The target is a DUF1659 domain-containing protein from Peptococcus simiae, and the sequence here may be just one domain of it. Its binding site spans arginine-rich strands, a loop and one face of a helix.

Target sequence: MALTLKSKRLRVAMNVGEDAKGKKRIRSRSFANINFDANESQLHSACTAVASLLTGSPDEFSLVTENVLTAG

The starting binder is an antibody Fv, numbered sequentially along each chain: VH: QVQLQESGPGLVKPSQTLSLTCTVSGYSITSGYDWNWIRQHPGKGLEWIGYINDDGDTDYNPSLKSRVTISRDTSKNQFSLKLSSVTAADTAVYYCARLDGYEAYWGQGTLVTVSS VL: DVVMTQSPLSLPVTLGQPASISCRSSQSLVINGALSFLEWFQQRPGQSPRLLIYGISNRASGVPDRFSGSGSGTDFTLKISRVEAEDVGVYYCYQGLQEPNTFGQGTKLEIK

All structures and binding outcomes here are computed predictions, and none has been measured. Binder residues are labelled heavy-chain or light-chain, and the residues they touch belong to the target.

Round 1 makes light-chain A34G, S36F and G96E. Light-chain Ala34 and Gly96 use their backbones to hydrogen-bond with Asn35 and Arg29 respectively, while Ser36 grazes Asn33 and Asn35. Does this improve, impair or maintain binding?

Result: It likely impairs predicted binding. No reliable bound structure emerges, so the contacts cannot explain why.

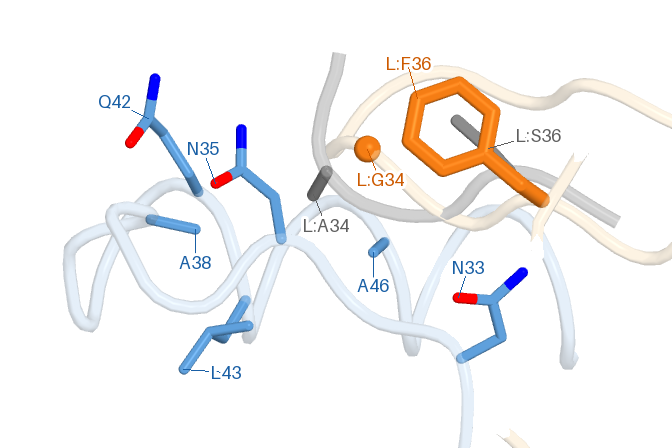
Light-chain A34G and S36F near target Asn33, Asn35 and Leu43, with old side chains gray, new ones orange and target residues blue. Only one of the repeated predictions is pictured each time, with dashes for its possible hydrogen bonds; some don't hold up in repeat predictions, and the text doesn't count them.

Round 2 tries light-chain A34P, L35F and F37Y. Light-chain Ala34 bonds to Asn35, Leu35 nestles among Leu10, Ile34 and Ala46, and Phe37 rests against Phe31 and Asn33. What would you expect?

Result: Expect far weaker binding, with the docking left uncertain. Proline lacks a backbone NH and phenylalanine may crowd the leucine's niche, but no swap can be singled out.

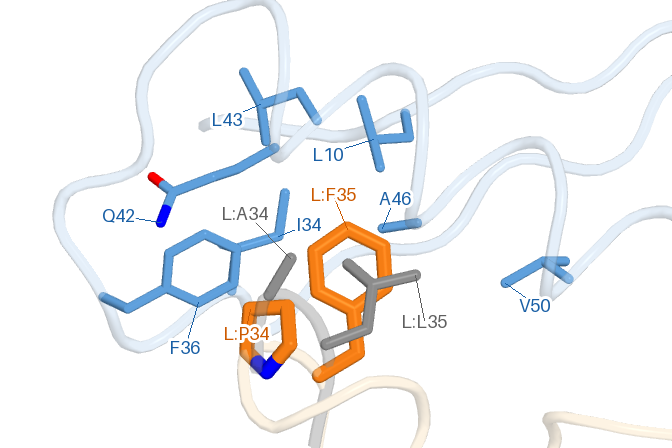
Light-chain L35F and A34P near target Leu10, Ile34 and Ala46.

Round 3 combines heavy-chain S31T and Y102F with light-chain L35N. Heavy-chain Ser31 brushes Arg9, and Tyr102 skims Lys6 through Lys8 and Ala32; light-chain Leu35 fills its hydrophobic niche. Is the variant stronger or weaker than the best design so far?

Result: Weaker, by prediction, and without a dependable bound structure. Polar asparagine in an oily niche is a plausible but unisolated cause.

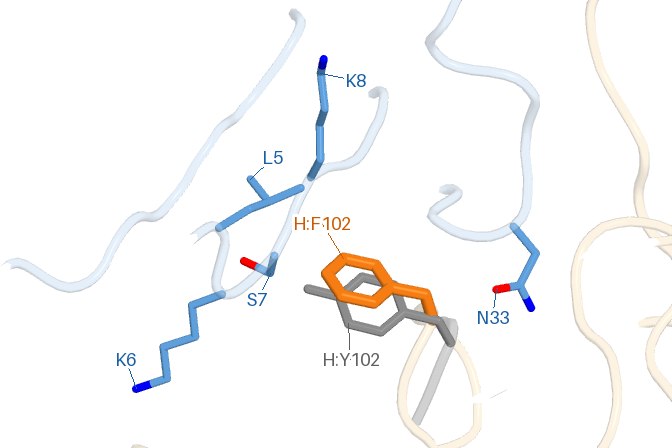
Heavy-chain Y102F near target Lys6, Ser7 and Lys8.

Round 4 makes heavy-chain D100G, where the aspartate only grazes Ser30 and Ala32. Does binding improve, suffer or hold?

Result: Predicted binding holds, and the swap is not kept. Glycine stays marginal, near Ala32 and Asn33. Heavy-chain Asp34 and Asp59 gain salt bridges to Arg29 and Arg27, while light-chain Gln98 leaves Leu53, changes that may offset each other.

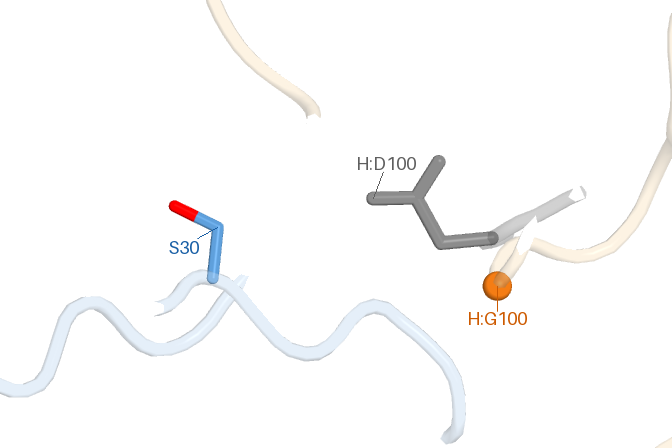
Heavy-chain D100G near target Ser30.

Round 5 applies heavy-chain Y33F to a tyrosine lying against Arg9. What should happen?

Result: Expect roughly unchanged binding, so the starting design stays. Phenylalanine still lies against Arg9, suggesting the hydroxyl is dispensable, though heavy-chain Asn53 loses its bond to Ser28.

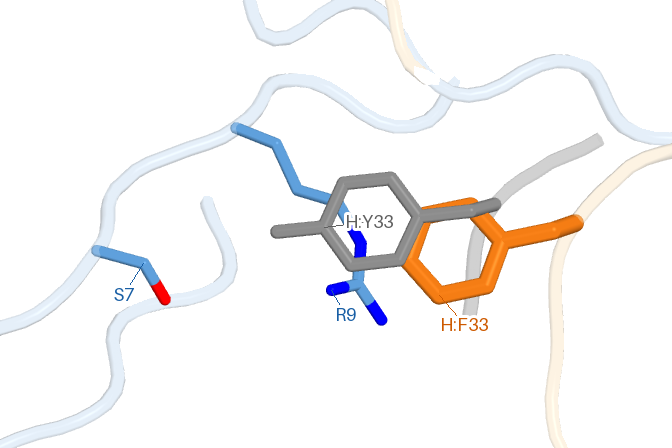
Heavy-chain Y33F near target Ser7 and Arg9.

Round 6 tests heavy-chain T58Q, where the threonine's backbone bonds to Arg27. Stronger or weaker?

Result: Neither; predicted binding is equivalent, and the swap is dropped. Glutamine only brushes Arg27, and light-chain Glu99 loses its packing against Arg29. These contacts apparently contribute little.

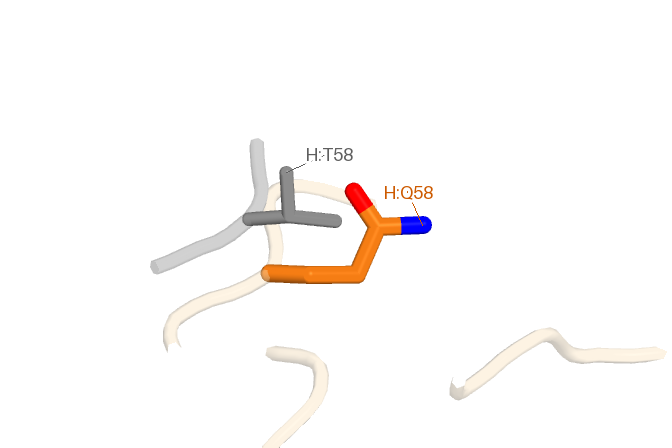
Heavy-chain T58Q, with no target residue close enough to draw.

Round 7 makes light-chain I31W, G33S and F37D. Light-chain Ile31 sits against Ala46 and Val50, Gly33 bonds through its backbone to Asn35, and Phe37 covers Phe31 and Asn33. Is binding improved, impaired or maintained?

Result: Likely impaired, in the prediction. Tryptophan shifts along the helix to Ala49 and Leu53, serine adds a bond to Gln42, and aspartate abandons Phe31. Light-chain Leu35 also loses Ile34. Disrupted hydrophobic packing may outweigh new heavy-chain contacts with Ser28 and Arg29.

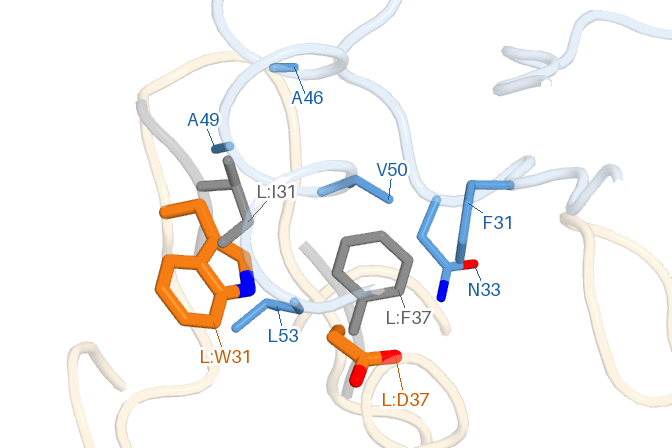
Light-chain I31W and F37D near target Phe31, Asn33, Ala49 and Leu53.

Round 8 reverses a charge with light-chain E39R, where the glutamate hydrogen-bonds to Asn33. What do you expect?

Result: Expect about the same binding, and the swap is set aside. Arginine scarcely meets Asn33, but heavy-chain Asp59 pairs with Arg27 and light-chain Leu97 reaches Val50, perhaps compensating.

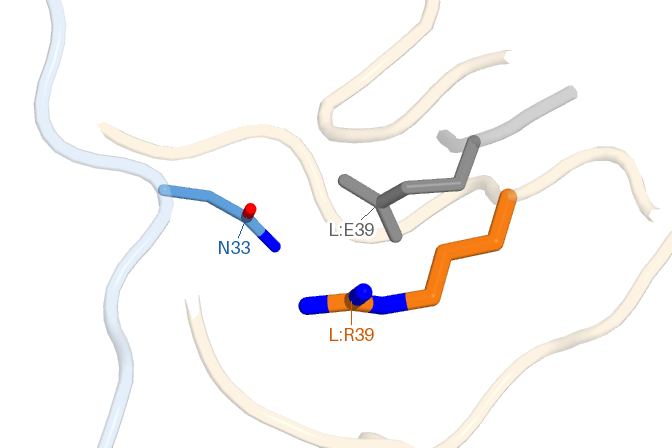
Light-chain E39R near target Asn33.

Round 9 tries light-chain S36Y, replacing the serine that grazes Asn33 and Asn35. Is this a stronger binder or a weaker one?

Result: A stronger one, by prediction, and it becomes the best design so far. Tyrosine bonds through its backbone to Asn33, and both leans on and hydrogen-bonds to Asn35. Its ring probably supplies surface that serine cannot, steadying the loops against each other.

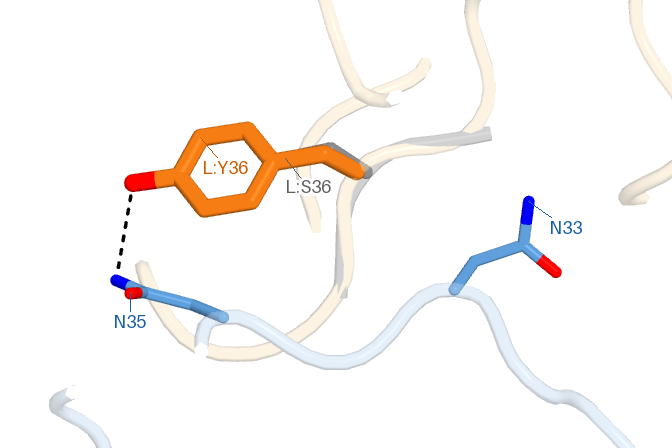
Light-chain S36Y near target Asn33 and Asn35.

Round 10 makes heavy-chain Y102F alone. In the best design so far, this tyrosine bonds to the Lys8 backbone and presses against Ala32 and Phe36. Does binding improve, decline or hold?

Result: Predicted binding declines. Phenylalanine loses those contacts and settles against Ser7, suggesting that the hydroxyl anchors the ring.

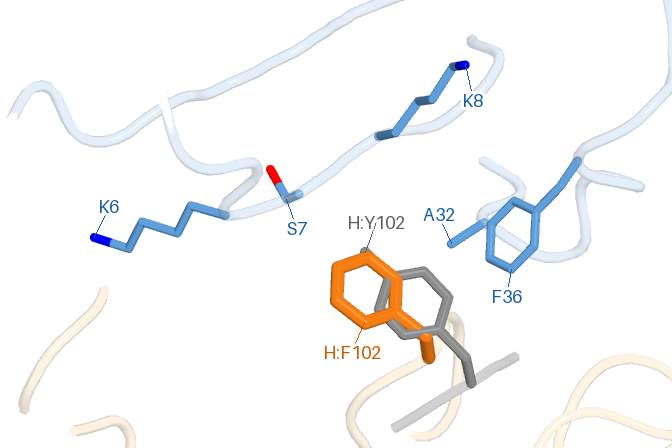
Heavy-chain Y102F near target Ser7, Lys8, Ala32 and Phe36.

Round 11 joins heavy-chain D57N with light-chain F37Y and L97V. The old residues rest against Arg27, the Phe31 and Asn33 patch, and Leu53, respectively. What would you expect?

Result: Expect far weaker binding. With no trustworthy bound structure, the contacts cannot explain why these conservative swaps cost so much together.

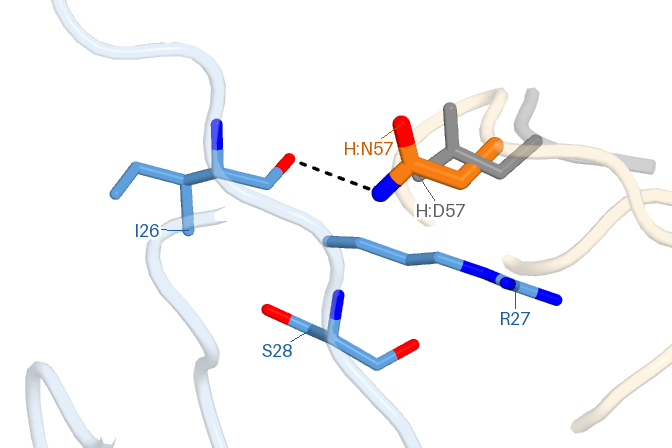
Heavy-chain D57N near target Ile26, Arg27 and Ser28.

Round 12 makes heavy-chain D55N with light-chain Y36N and L97F. Heavy-chain Asp55 forms a salt bridge with Arg11; light-chain Tyr36 holds Asn33 and Asn35, and Leu97 meets Leu53. Stronger or weaker?

Result: Weaker, as modelled. Heavy-chain Asn55 loses the salt bridge, and light-chain Asn36 makes no lasting contact. Light-chain Phe97 reaches Leu53 and Leu54 and bonds through its backbone to Arg29, apparently too little to compensate.

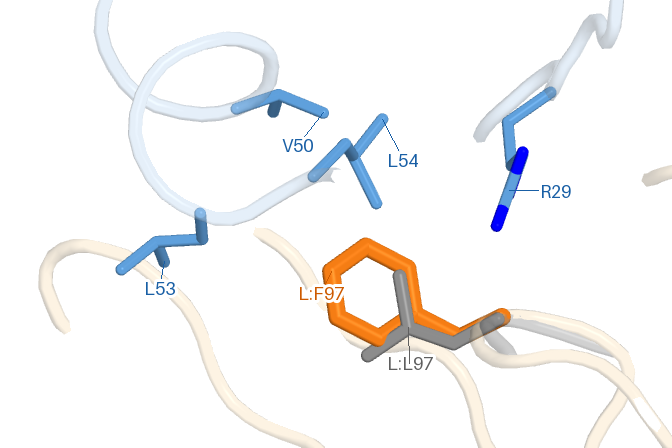
Light-chain L97F near target Arg29, Leu53 and Leu54, with the old binder laid onto the new pose.

Round 13 brings heavy-chain D34E and D55E with light-chain Q98L. Heavy-chain Asp34 just brushes Arg29 and Asp55 pairs with Arg11, while light-chain Gln98 lies against Leu53. Is binding improved, impaired or maintained?

Result: Likely improved, in the prediction, and all three swaps carry forward. Heavy-chain Glu34 forms a salt bridge with Arg29, and Glu55 keeps Arg11 while bonding to Ser28, though Asp54 lets go of Arg11. Light-chain Leu98 meets Leu53, and Leu97 gains a backbone bond to Arg29. Longer acids and a better hydrophobic match may help, but the credit cannot be divided.

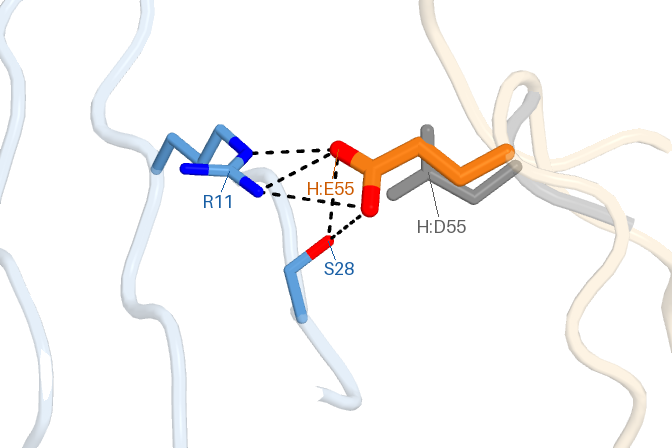
Heavy-chain D55E near target Arg11 and Ser28.

Round 14 applies light-chain L97D to the leucine that touches Leu53 and bonds through its backbone to Arg29. What should happen?

Result: Expect weaker binding. Aspartate keeps the backbone bond but trades Leu53 for Phe31 and Asn33, and heavy-chain bonds to Arg9 and Ser28 disappear. A charge probably suits this hydrophobic helix face poorly.

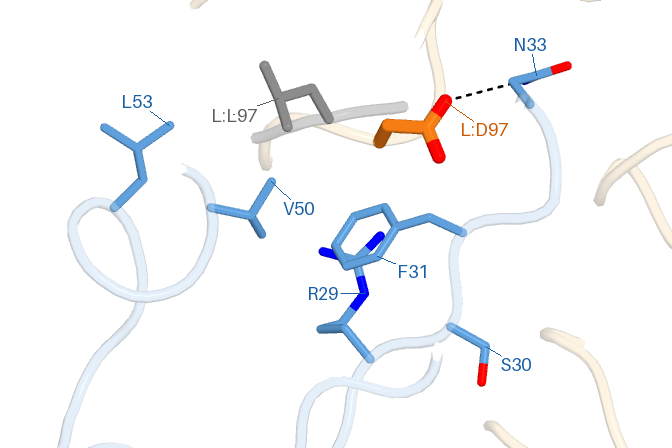
Light-chain L97D near target Arg29, Phe31, Asn33 and Leu53.

Round 15 makes heavy-chain D100G in the best design so far, where the aspartate skims Ala32. Stronger or weaker?

Result: Stronger, by prediction, and the swap is kept. Glycine only grazes Ala32 and Asn33, and light-chain Asn32 loses its packing against Ala46, so contacts do not explain the gain. The same swap is neutral in round 4, so its value seems to depend on the swaps adopted since.

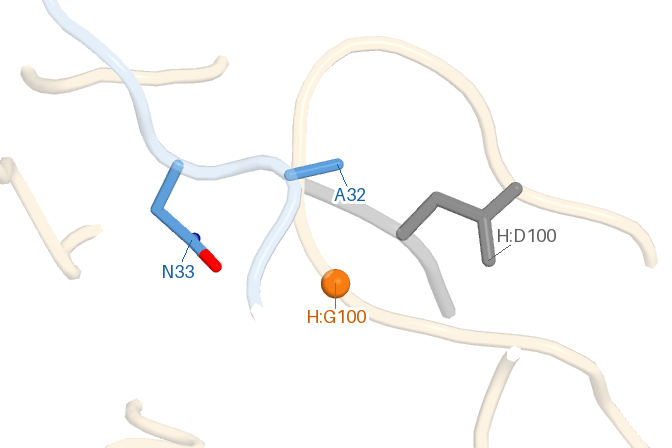
Heavy-chain D100G near target Ala32 and Asn33.

Round 16 tests light-chain F37Y alone, at the ring covering Phe31 and Asn33. Does binding improve, suffer or hold?

Result: Predicted binding suffers. Tyrosine keeps the packing and adds bonds to the Ala32 and Asn33 backbones. Yet light-chain Tyr36 loses its backbone pairing with Asn33, heavy-chain Tyr33 leaves Arg9, and heavy-chain Tyr102 loses Lys8. Accommodating the hydroxyl may pull established contacts out of place.

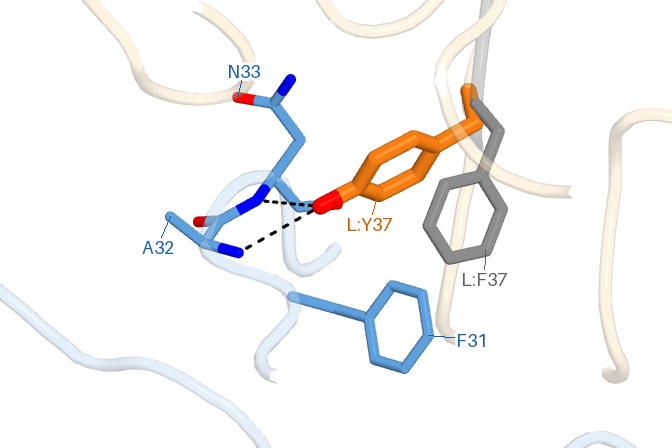
Light-chain F37Y near target Phe31, Ala32 and Asn33.

Round 17 makes light-chain Y36N, where tyrosine pairs backbones with Asn33 and leans on Asn35. What do you expect?

Result: Expect weaker binding. Asparagine retains the backbone pairing but loses Asn35, and heavy-chain Tyr33 and Tyr102 lose Arg9 and Lys8. As the comparison with serine also suggests, the ring seems to matter.

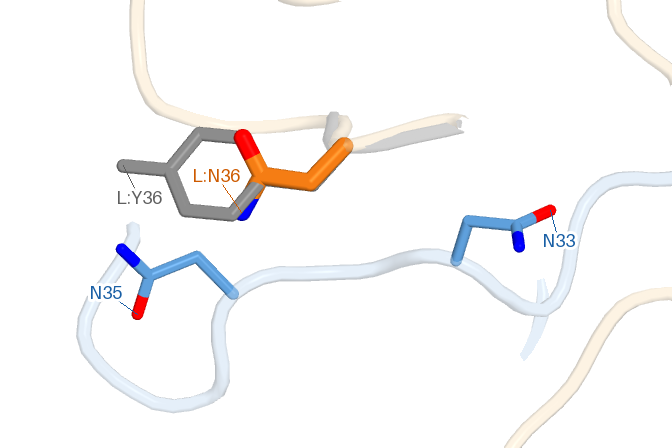
Light-chain Y36N near target Asn33 and Asn35.

Round 18 combines heavy-chain E34Q and E55D with light-chain L98Q. Heavy-chain Glu34 pairs with Arg29, and Glu55 with Arg11 and Ser28; light-chain Leu98 now only brushes Leu53. Stronger or weaker?

Result: Weaker, by prediction. Heavy-chain Gln34 touches Arg29 and bonds to the Ser30 backbone but cannot form a salt bridge. Heavy-chain Asp55 keeps both partners, and light-chain Gln98 remains peripheral. The lost charge pair is the likeliest cause, though it is not isolated.

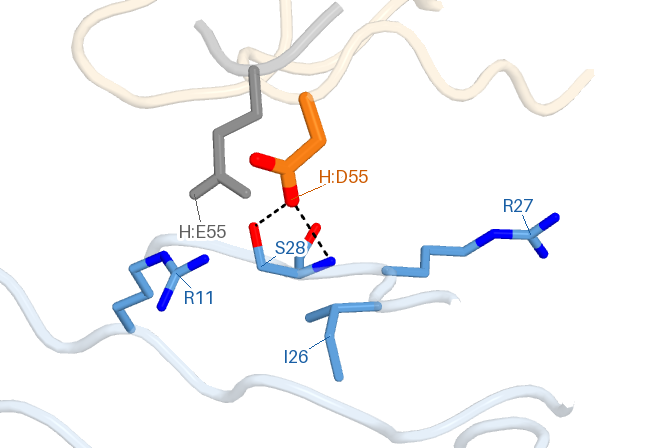
Heavy-chain E55D near target Arg11 and Ser28.

The overall best comes from round 15, carrying heavy-chain D34E, D55E and D100G with light-chain S36Y and Q98L. It is predicted to bind far better than the starting design, through a confidently modelled interface.

Final sequence: VH: QVQLQESGPGLVKPSQTLSLTCTVSGYSITSGYEWNWIRQHPGKGLEWIGYINDEGDTDYNPSLKSRVTISRDTSKNQFSLKLSSVTAADTAVYYCARLGGYEAYWGQGTLVTVSS VL: DVVMTQSPLSLPVTLGQPASISCRSSQSLVINGALYFLEWFQQRPGQSPRLLIYGISNRASGVPDRFSGSGSGTDFTLKISRVEAEDVGVYYCYQGLLEPNTFGQGTKLEIK

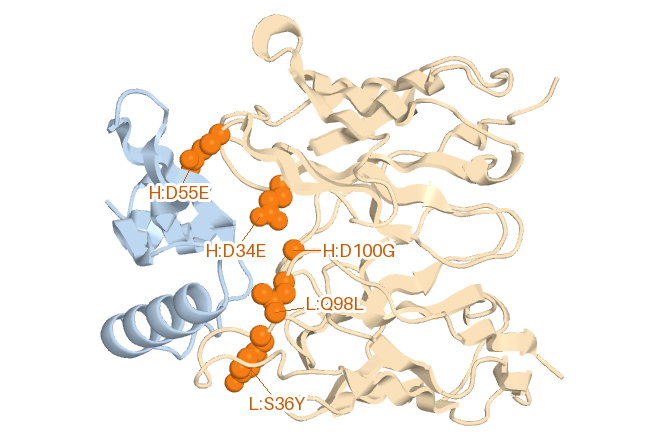
The final complex, with the target pale blue, the binder pale orange and side chains that differ from the start as orange spheres.

So what does this target want? On its strands, the predictions favor acids at heavy-chain 34 and 55, facing Arg29 and Arg11, with light-chain Glu99 also pairing with Arg29. They favor an aromatic ring at heavy-chain 33 against Arg9, and tyrosine at heavy-chain 102 to bond with the Lys8 backbone. Glycine at heavy-chain 100 helps only in the later design.

Along the target's loop, they favor backbone hydrogen bonds from light-chain 33, 34 and 36, with tyrosine at 36 against Asn35 and phenylalanine at 37 against Phe31. Toward the helix, they favor aliphatic side chains at light-chain 31, 35 and 97, though the evidence for 31 and 35 comes only from combined swaps.

The predictions argue against a charge at light-chain 97, a small polar residue at light-chain 36, adding a hydroxyl at light-chain 37 and removing the one at heavy-chain 102. More tentatively, they discourage neutralizing the acids that face the target's arginines.